Designing a small binder for an Aeromonas response regulator

A tyrosine, the only one in the target sequence, sat on a helix among threonines, a leucine and several positively charged side chains. Its ring offered a surface to pack against, and its hydroxyl a partner for hydrogen bonds. The target was a response regulator transcription factor from Aeromonas, possibly just one domain of it, and the design facing it was a 79-residue minibinder.

Target sequence: MIAGAKNAHEVDRKDLLSALSDREMSVLLQICQGHTNKQIAESMLLSEKTVSTYKSRLMQKLNVTTMVDLISLAKRQELL

Starting binder: SRKEEIARLSGEFEDLILAQPLSDEVFDRIPEALSLVVRASRFGDEDAKRRAIAAYDVVAKHARERAKRIYERLLELLQ

Co-folded model of the target and the binder:
Amino acid sequence: MIAGAKNAHEVDRKDLLSALSDREMSVLLQICQGHTNKQIAESMLLSEKTVSTYKSRLMQKLNVTTMVDLISLAKRQELL
Amino acid sequence: SRKEEIARLSGEFEDLILAQPLSDEVFDRIPEALSLVVRASRFGDEDAKRRAIAAYDVVAKHARERAKRIYERLLELLQ
Repeated sequence: MIAGAKNAHEVDRKDLLSALSDREMSVLLQICQGHTNKQIAESMLLSEKTVSTYKSRLMQKLNVTTMVDLISLAKRQELL
Repeated sequence: SRKEEIARLSGEFEDLILAQPLSDEVFDRIPEALSLVVRASRFGDEDAKRRAIAAYDVVAKHARERAKRIYERLLELLQ
């Protein structure tokens, strides 16, 4: 999909992505790569508890409540 | 052992801090502060020790009193 053809819903979601912190974005990108919390924790030198908290924070900012919705958003925003 | 106590206290500190509503700026400093403690304890890295103390000043301003005392104990164990 060409960026200039997005509908208003997708544009609103892209604005929400800009609100993510650098670490939240890093966690999101690793989720998109199919990494587990354990793999993300090892990569970022974090505990799994901290990774889970980053996931909760980024999901709240993106207004999604399920991993299915998060992955769907990521695909629509071409993060996969 | 000393390393085991550091690991235990680091987990307890993390649990207390993660229970707080923290801004992005403060929250992002927590992994840095804990990573420096671990690096200093495993490798004897004096620069990591100094940076852990400096990182504590930022995190501690927003931490509840119990979490502050746990982190101060962690820093004592590095000496």

All structures and binding outcomes here were computed, not measured. In the starting model, the binder's first helix lay against target S47, K49, T50 and T53, while its second covered the tyrosine, Y54, and its surroundings. Each candidate was made from, and compared with, the best design so far, called the reference. Mutations always refer to the binder.

The first candidate was L22->W + D28->Q. The backbone of L22, in the loop between the helices, had hydrogen-bonded to target R57, while D28, on the second helix, had touched target R23 and hydrogen-bonded to Y54. Introduced into the reference, the pair produced a predicted loss in binding. The binder could not be placed reliably, and neither mutation could be blamed alone.

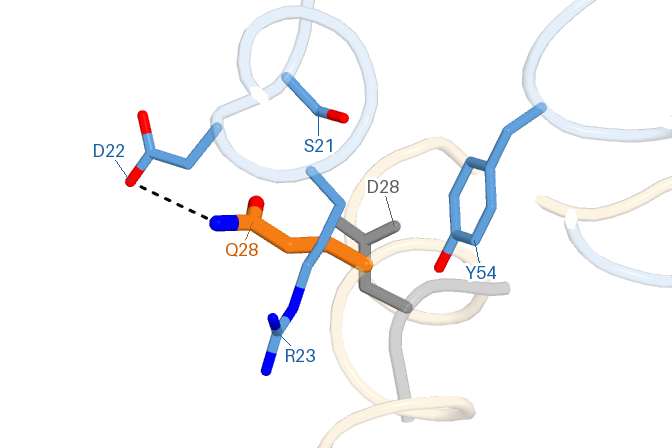
D28->Q near target S21, D22, R23 and Y54, with the old side chain in gray, the new one in orange and target residues in blue. Only one of the repeated predictions is pictured each time, with dashes for its possible hydrogen bonds; some don't hold up in repeat predictions, and the text doesn't count them.

Next came D24->F + D28->H, which again replaced the aspartate beside target R23 and Y54. Binder D24, early in the second helix, had formed salt bridges with target R57 and K61 while sitting close to the target's negatively charged E24. The variant was predicted to perform worse than the reference. No dependable binding position emerged, though giving up both acids beside basic target residues may have been costly.

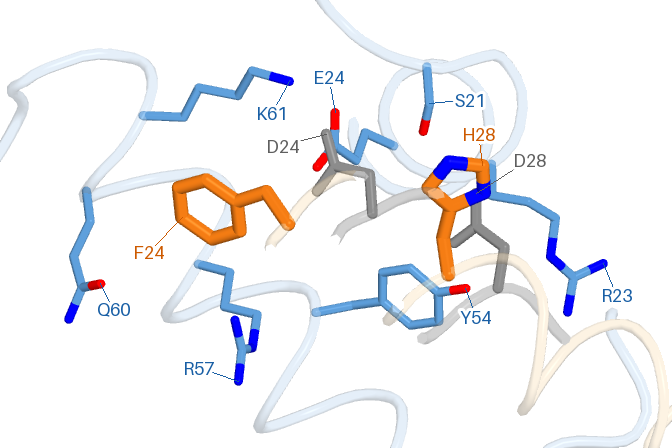
D24->F + D28->H among target R23, E24, Y54, R57 and K61.

E14->I replaced a first-helix glutamate that had hydrogen-bonded to target S47 and T50. Compared with the reference, this binder showed a loss of computed affinity. Its placement was uncertain, but isoleucine cannot accept hydrogen bonds from those hydroxyls through its side chain, a likely reason for the drop.

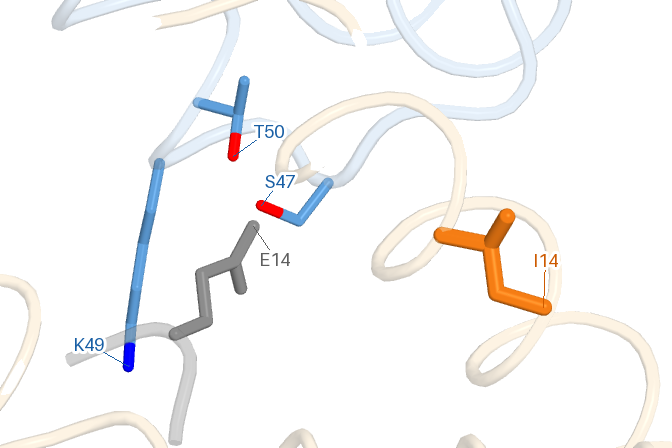
E14->I, laid onto the earlier design's pose, beside target S47, K49 and T50.

S10->A + D24->S changed a first-helix serine with no lasting target contact, along with the aspartate that had paired with target R57 and K61. Carrying both, the binder was expected to attach more firmly, and it became the reference. A10 made no lasting contact either, while S24 hydrogen-bonded to target R57. Elsewhere, binder E14 settled against target S47, and binder D28 and S35 gained hydrogen bonds to target R23, in D28's case to its backbone. A neutral serine plausibly relieved repulsion from target E24, although alanine may also have steadied the first helix, and the two were never separated.

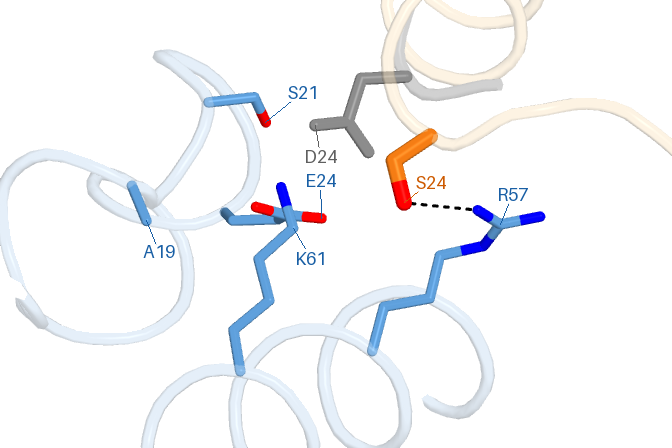
D24->S near target S21, E24, R57 and K61.

In this reference, binder F27 lay against target T53, Y54 and R57, and binder D28 hydrogen-bonded to target S21 and the backbone of R23. F27->W + D28->I sharply reduced predicted binding. The binder shifted, with W27 meeting target E24 and Y54, and I28 touching target R23 and M44. Binder L18 gained a backbone hydrogen bond to target R57, but E14 lost contacts with target S47, and P31 left target L46. Either the larger ring or the missing aspartate could have upset the fit.

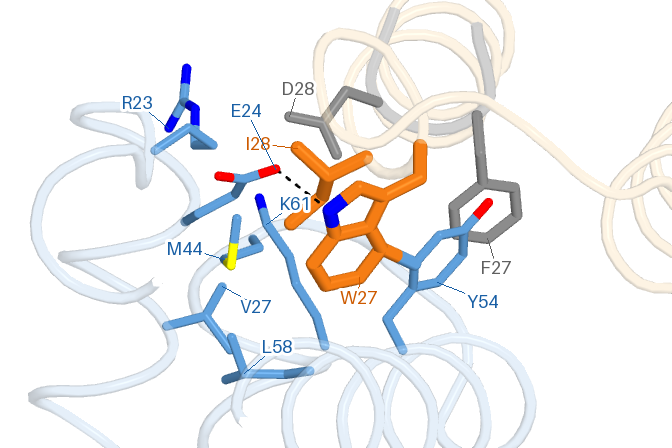
F27->W + D28->I with target R23, E24, M44 and Y54.

D15->Y replaced the first-helix aspartate that had formed a salt bridge with target K49. Introduced into the reference, it produced a large loss in modelled binding. The complex had no trustworthy geometry, but the ring probably could not make up for the missing charge.

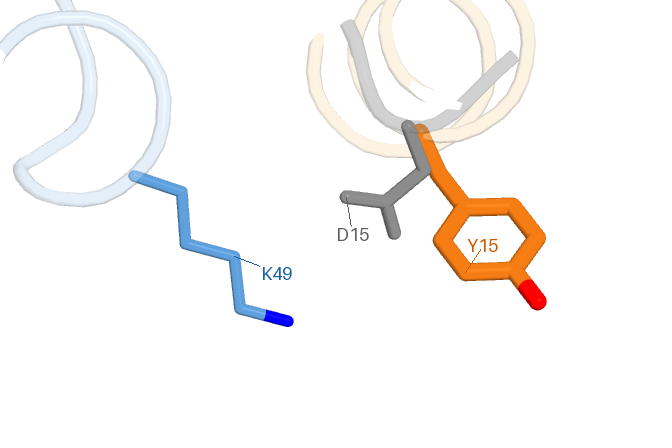
D15->Y beside target K49.

One turn along that helix, L18 had nestled against target K49, T50 and T53. The L18->F variant was predicted to perform far worse than the reference. Its contacts could not be established. Phenylalanine is also hydrophobic, so size or shape was the likelier problem.

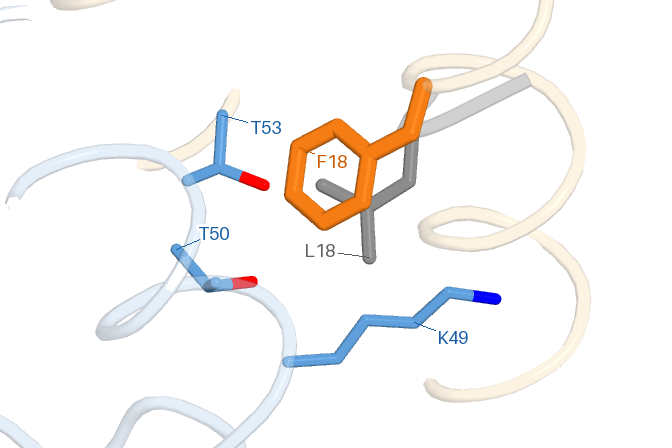
L18->F beside target K49, T50 and T53.

D28->G removed the side chain that had reached target S21 and R23. Compared with the reference, this binder showed a large loss of predicted affinity, and no convincing complex was found. Here position 28 was changed alone, which supported a role for its hydrogen bonds, though glycine can also loosen a helix.

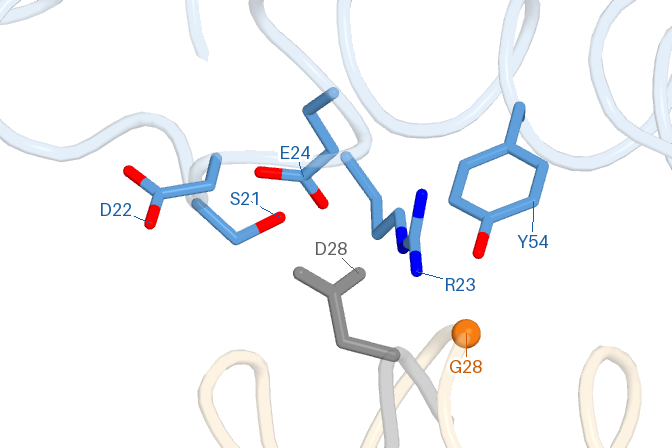
D28->G near target S21, D22, R23, E24 and Y54.

D15->W put another aromatic residue in place of the partner of target K49. Carrying it, the binder was expected to attach far less firmly. As with tyrosine, its position was unresolved, and the lost salt bridge was a plausible common cause.

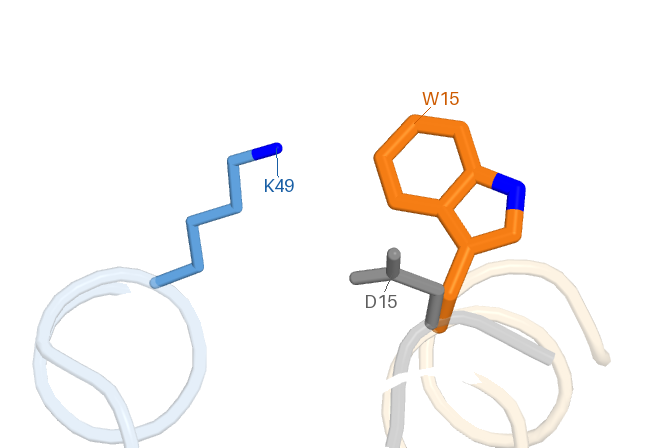
D15->W beside target K49.

P31, a proline within the second helix, had touched target L46. In this binder, P31->M greatly boosted predicted binding, and it joined S10->A + D24->S in a new reference. M31 kept the contact with target L46 and also reached T50. Around it, binder E14 packed against target L46, binder D28 hydrogen-bonded to target Y54, and binder E32 formed a salt bridge with target R23. The long, flexible side chain probably filled the space better, and removing a proline may have let the helix sit more evenly.

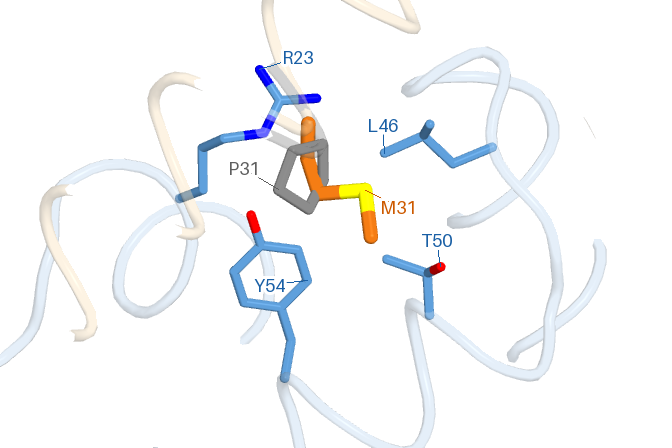
P31->M among target R23, L46, T50 and Y54.

Farther along the second helix, R39 had leaned on target L45. Introducing R39->Q produced essentially no net change in computed binding, so the reference stayed. Glutamine still touched that leucine, suggesting that the contact needed no charge. Binder E32 lost its salt bridge to target R23 without evident cost.

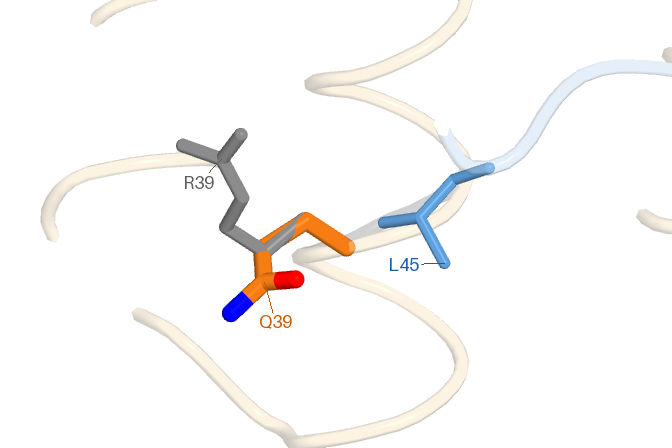
R39->Q beside target L45.

S24->K + M31->S replaced the serine that by now hydrogen-bonded to target E24 and K61, and the methionine lying against target L46 and T50. The variant was predicted to perform much worse than the reference. K24 rested against target R57, while S31 only grazed target R23, L46 and Y54. Binder L18 lost touch with target T50, and binder E32 and S35 lost their bonds to target R23. Lost packing at position 31 would fit the earlier result, but a lysine near the target's positive charges may also have contributed.

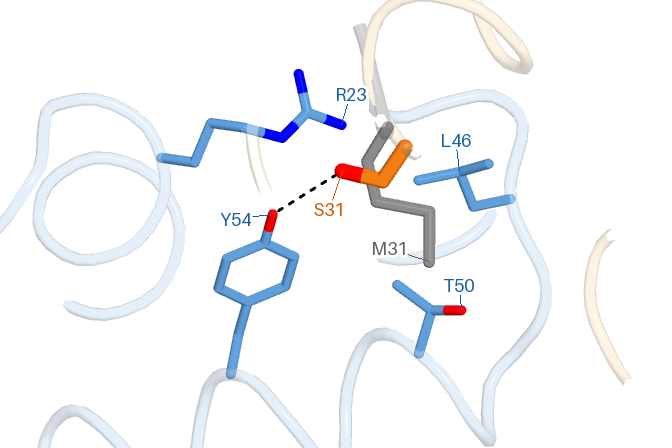
M31->S among target R23, L46, T50 and Y54.

E32->S removed the second-helix glutamate paired with target R23. Compared with the reference, this binder showed about the same predicted affinity, and the mutation was not kept. Serine hydrogen-bonded to the same arginine, apparently an adequate substitute for the salt bridge.

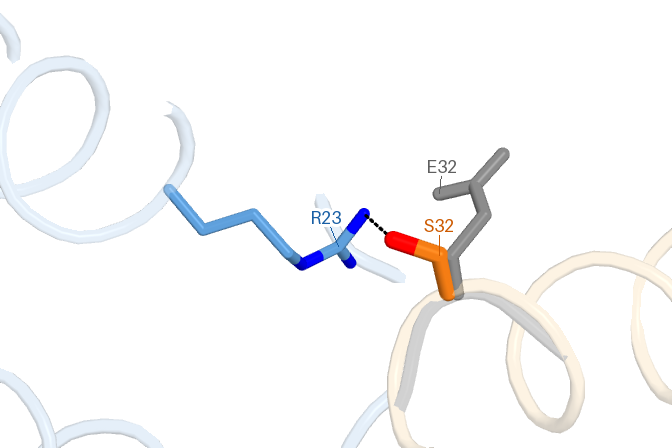
E32->S beside target R23.

D15->E + V38->R altered the acid facing target K49 and a second-helix valine that had touched target L45. Carrying both, the binder was expected to attach about as firmly, leaving the reference unchanged. E15 preserved the salt bridge, consistent with charge being what mattered there. R38 lay against target L45 and hydrogen-bonded to its backbone, while binder E14 lost contact with target L46, so small gains and losses may have cancelled.

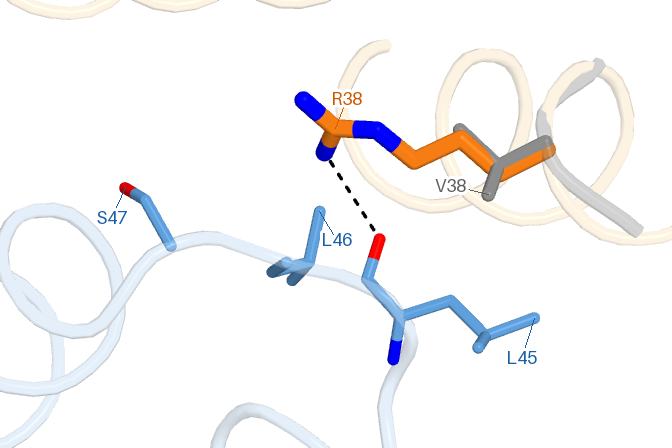
V38->R near target L45, L46 and S47.

L18->Y changed the leucine seated on target K49, T50 and T53. In this binder, it strongly reduced modelled binding. The tyrosine hydrogen-bonded to target S47 and T50 and still touched K49, but no longer T53. Binder S35 gained contact with target L46 while losing its bond to the backbone of target M44, and binder E14 came away from L46. Together with the phenylalanine result, this suggested that a ring fitted poorly here, even one that added hydrogen bonds.

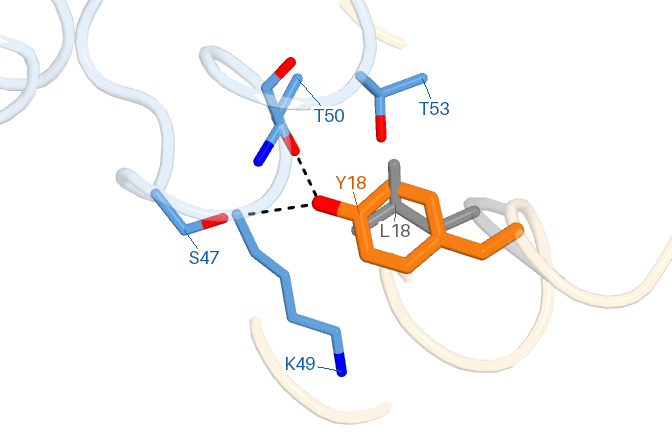
L18->Y among target S47, K49, T50 and T53.

V38->Q replaced the valine next to target L45. The variant was predicted to perform on par with the reference and was not carried forward. Glutamine kept the contact, suggesting that this edge of the interface accepted quite different side chains.

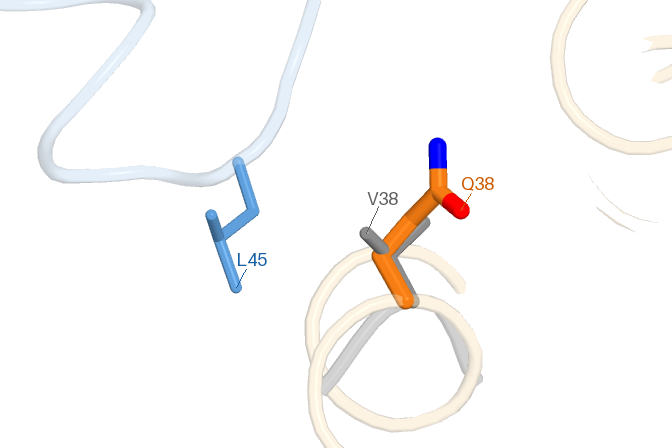
V38->Q beside target L45.

E14->A shortened the glutamate that had packed against target L46 and S47 and hydrogen-bonded to T50 and to the side chain and backbone of S47. Compared with the reference, this binder showed a large loss of computed affinity and could not be positioned with confidence. Like isoleucine, alanine lacks the carboxylate, which probably anchored this part of the first helix.

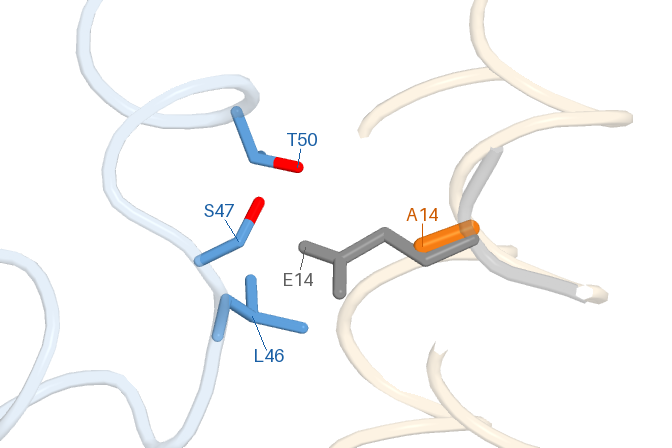
E14->A, laid onto the earlier design's pose, beside target L46, S47 and T50.

The best design overall carried S10->A + D24->S + P31->M. It was predicted to bind far better than the starting binder, and its interface was modelled with confidence.

Final binder: SRKEEIARLAGEFEDLILAQPLSSEVFDRIMEALSLVVRASRFGDEDAKRRAIAAYDVVAKHARERAKRIYERLLELLQ

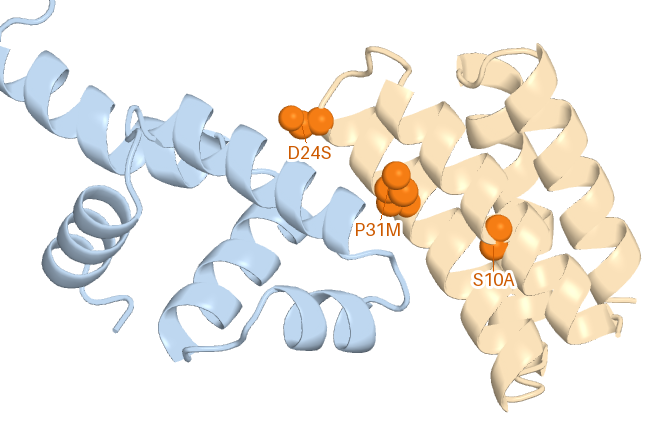
The whole final complex, with the target in pale blue, the binder in pale orange and the side chains that differ from the start as orange spheres.

On the binder's first helix, the predictions favored a glutamate at 14 for target S47 and T50, an acid of either length at 15 for target K49, and a leucine at 18 against target K49, T50 and T53. On the second, they favored a methionine at 31 over target L46 and T50, and an aspartate at 28 bonding to target S21, Y54 and the backbone of D22 and R23. The best design also kept a phenylalanine at 27 against target Y54 and had a small, neutral serine at 24 amid the target's mixed charges, although those positions were only changed alongside others.

Binder positions 32, 38 and 39 tolerated the substitutions tried. The predictions argued against aromatic rings at 15 or 18, nonpolar residues at 14, giving up the aspartate at 28, and proline or probably a short polar side chain at 31.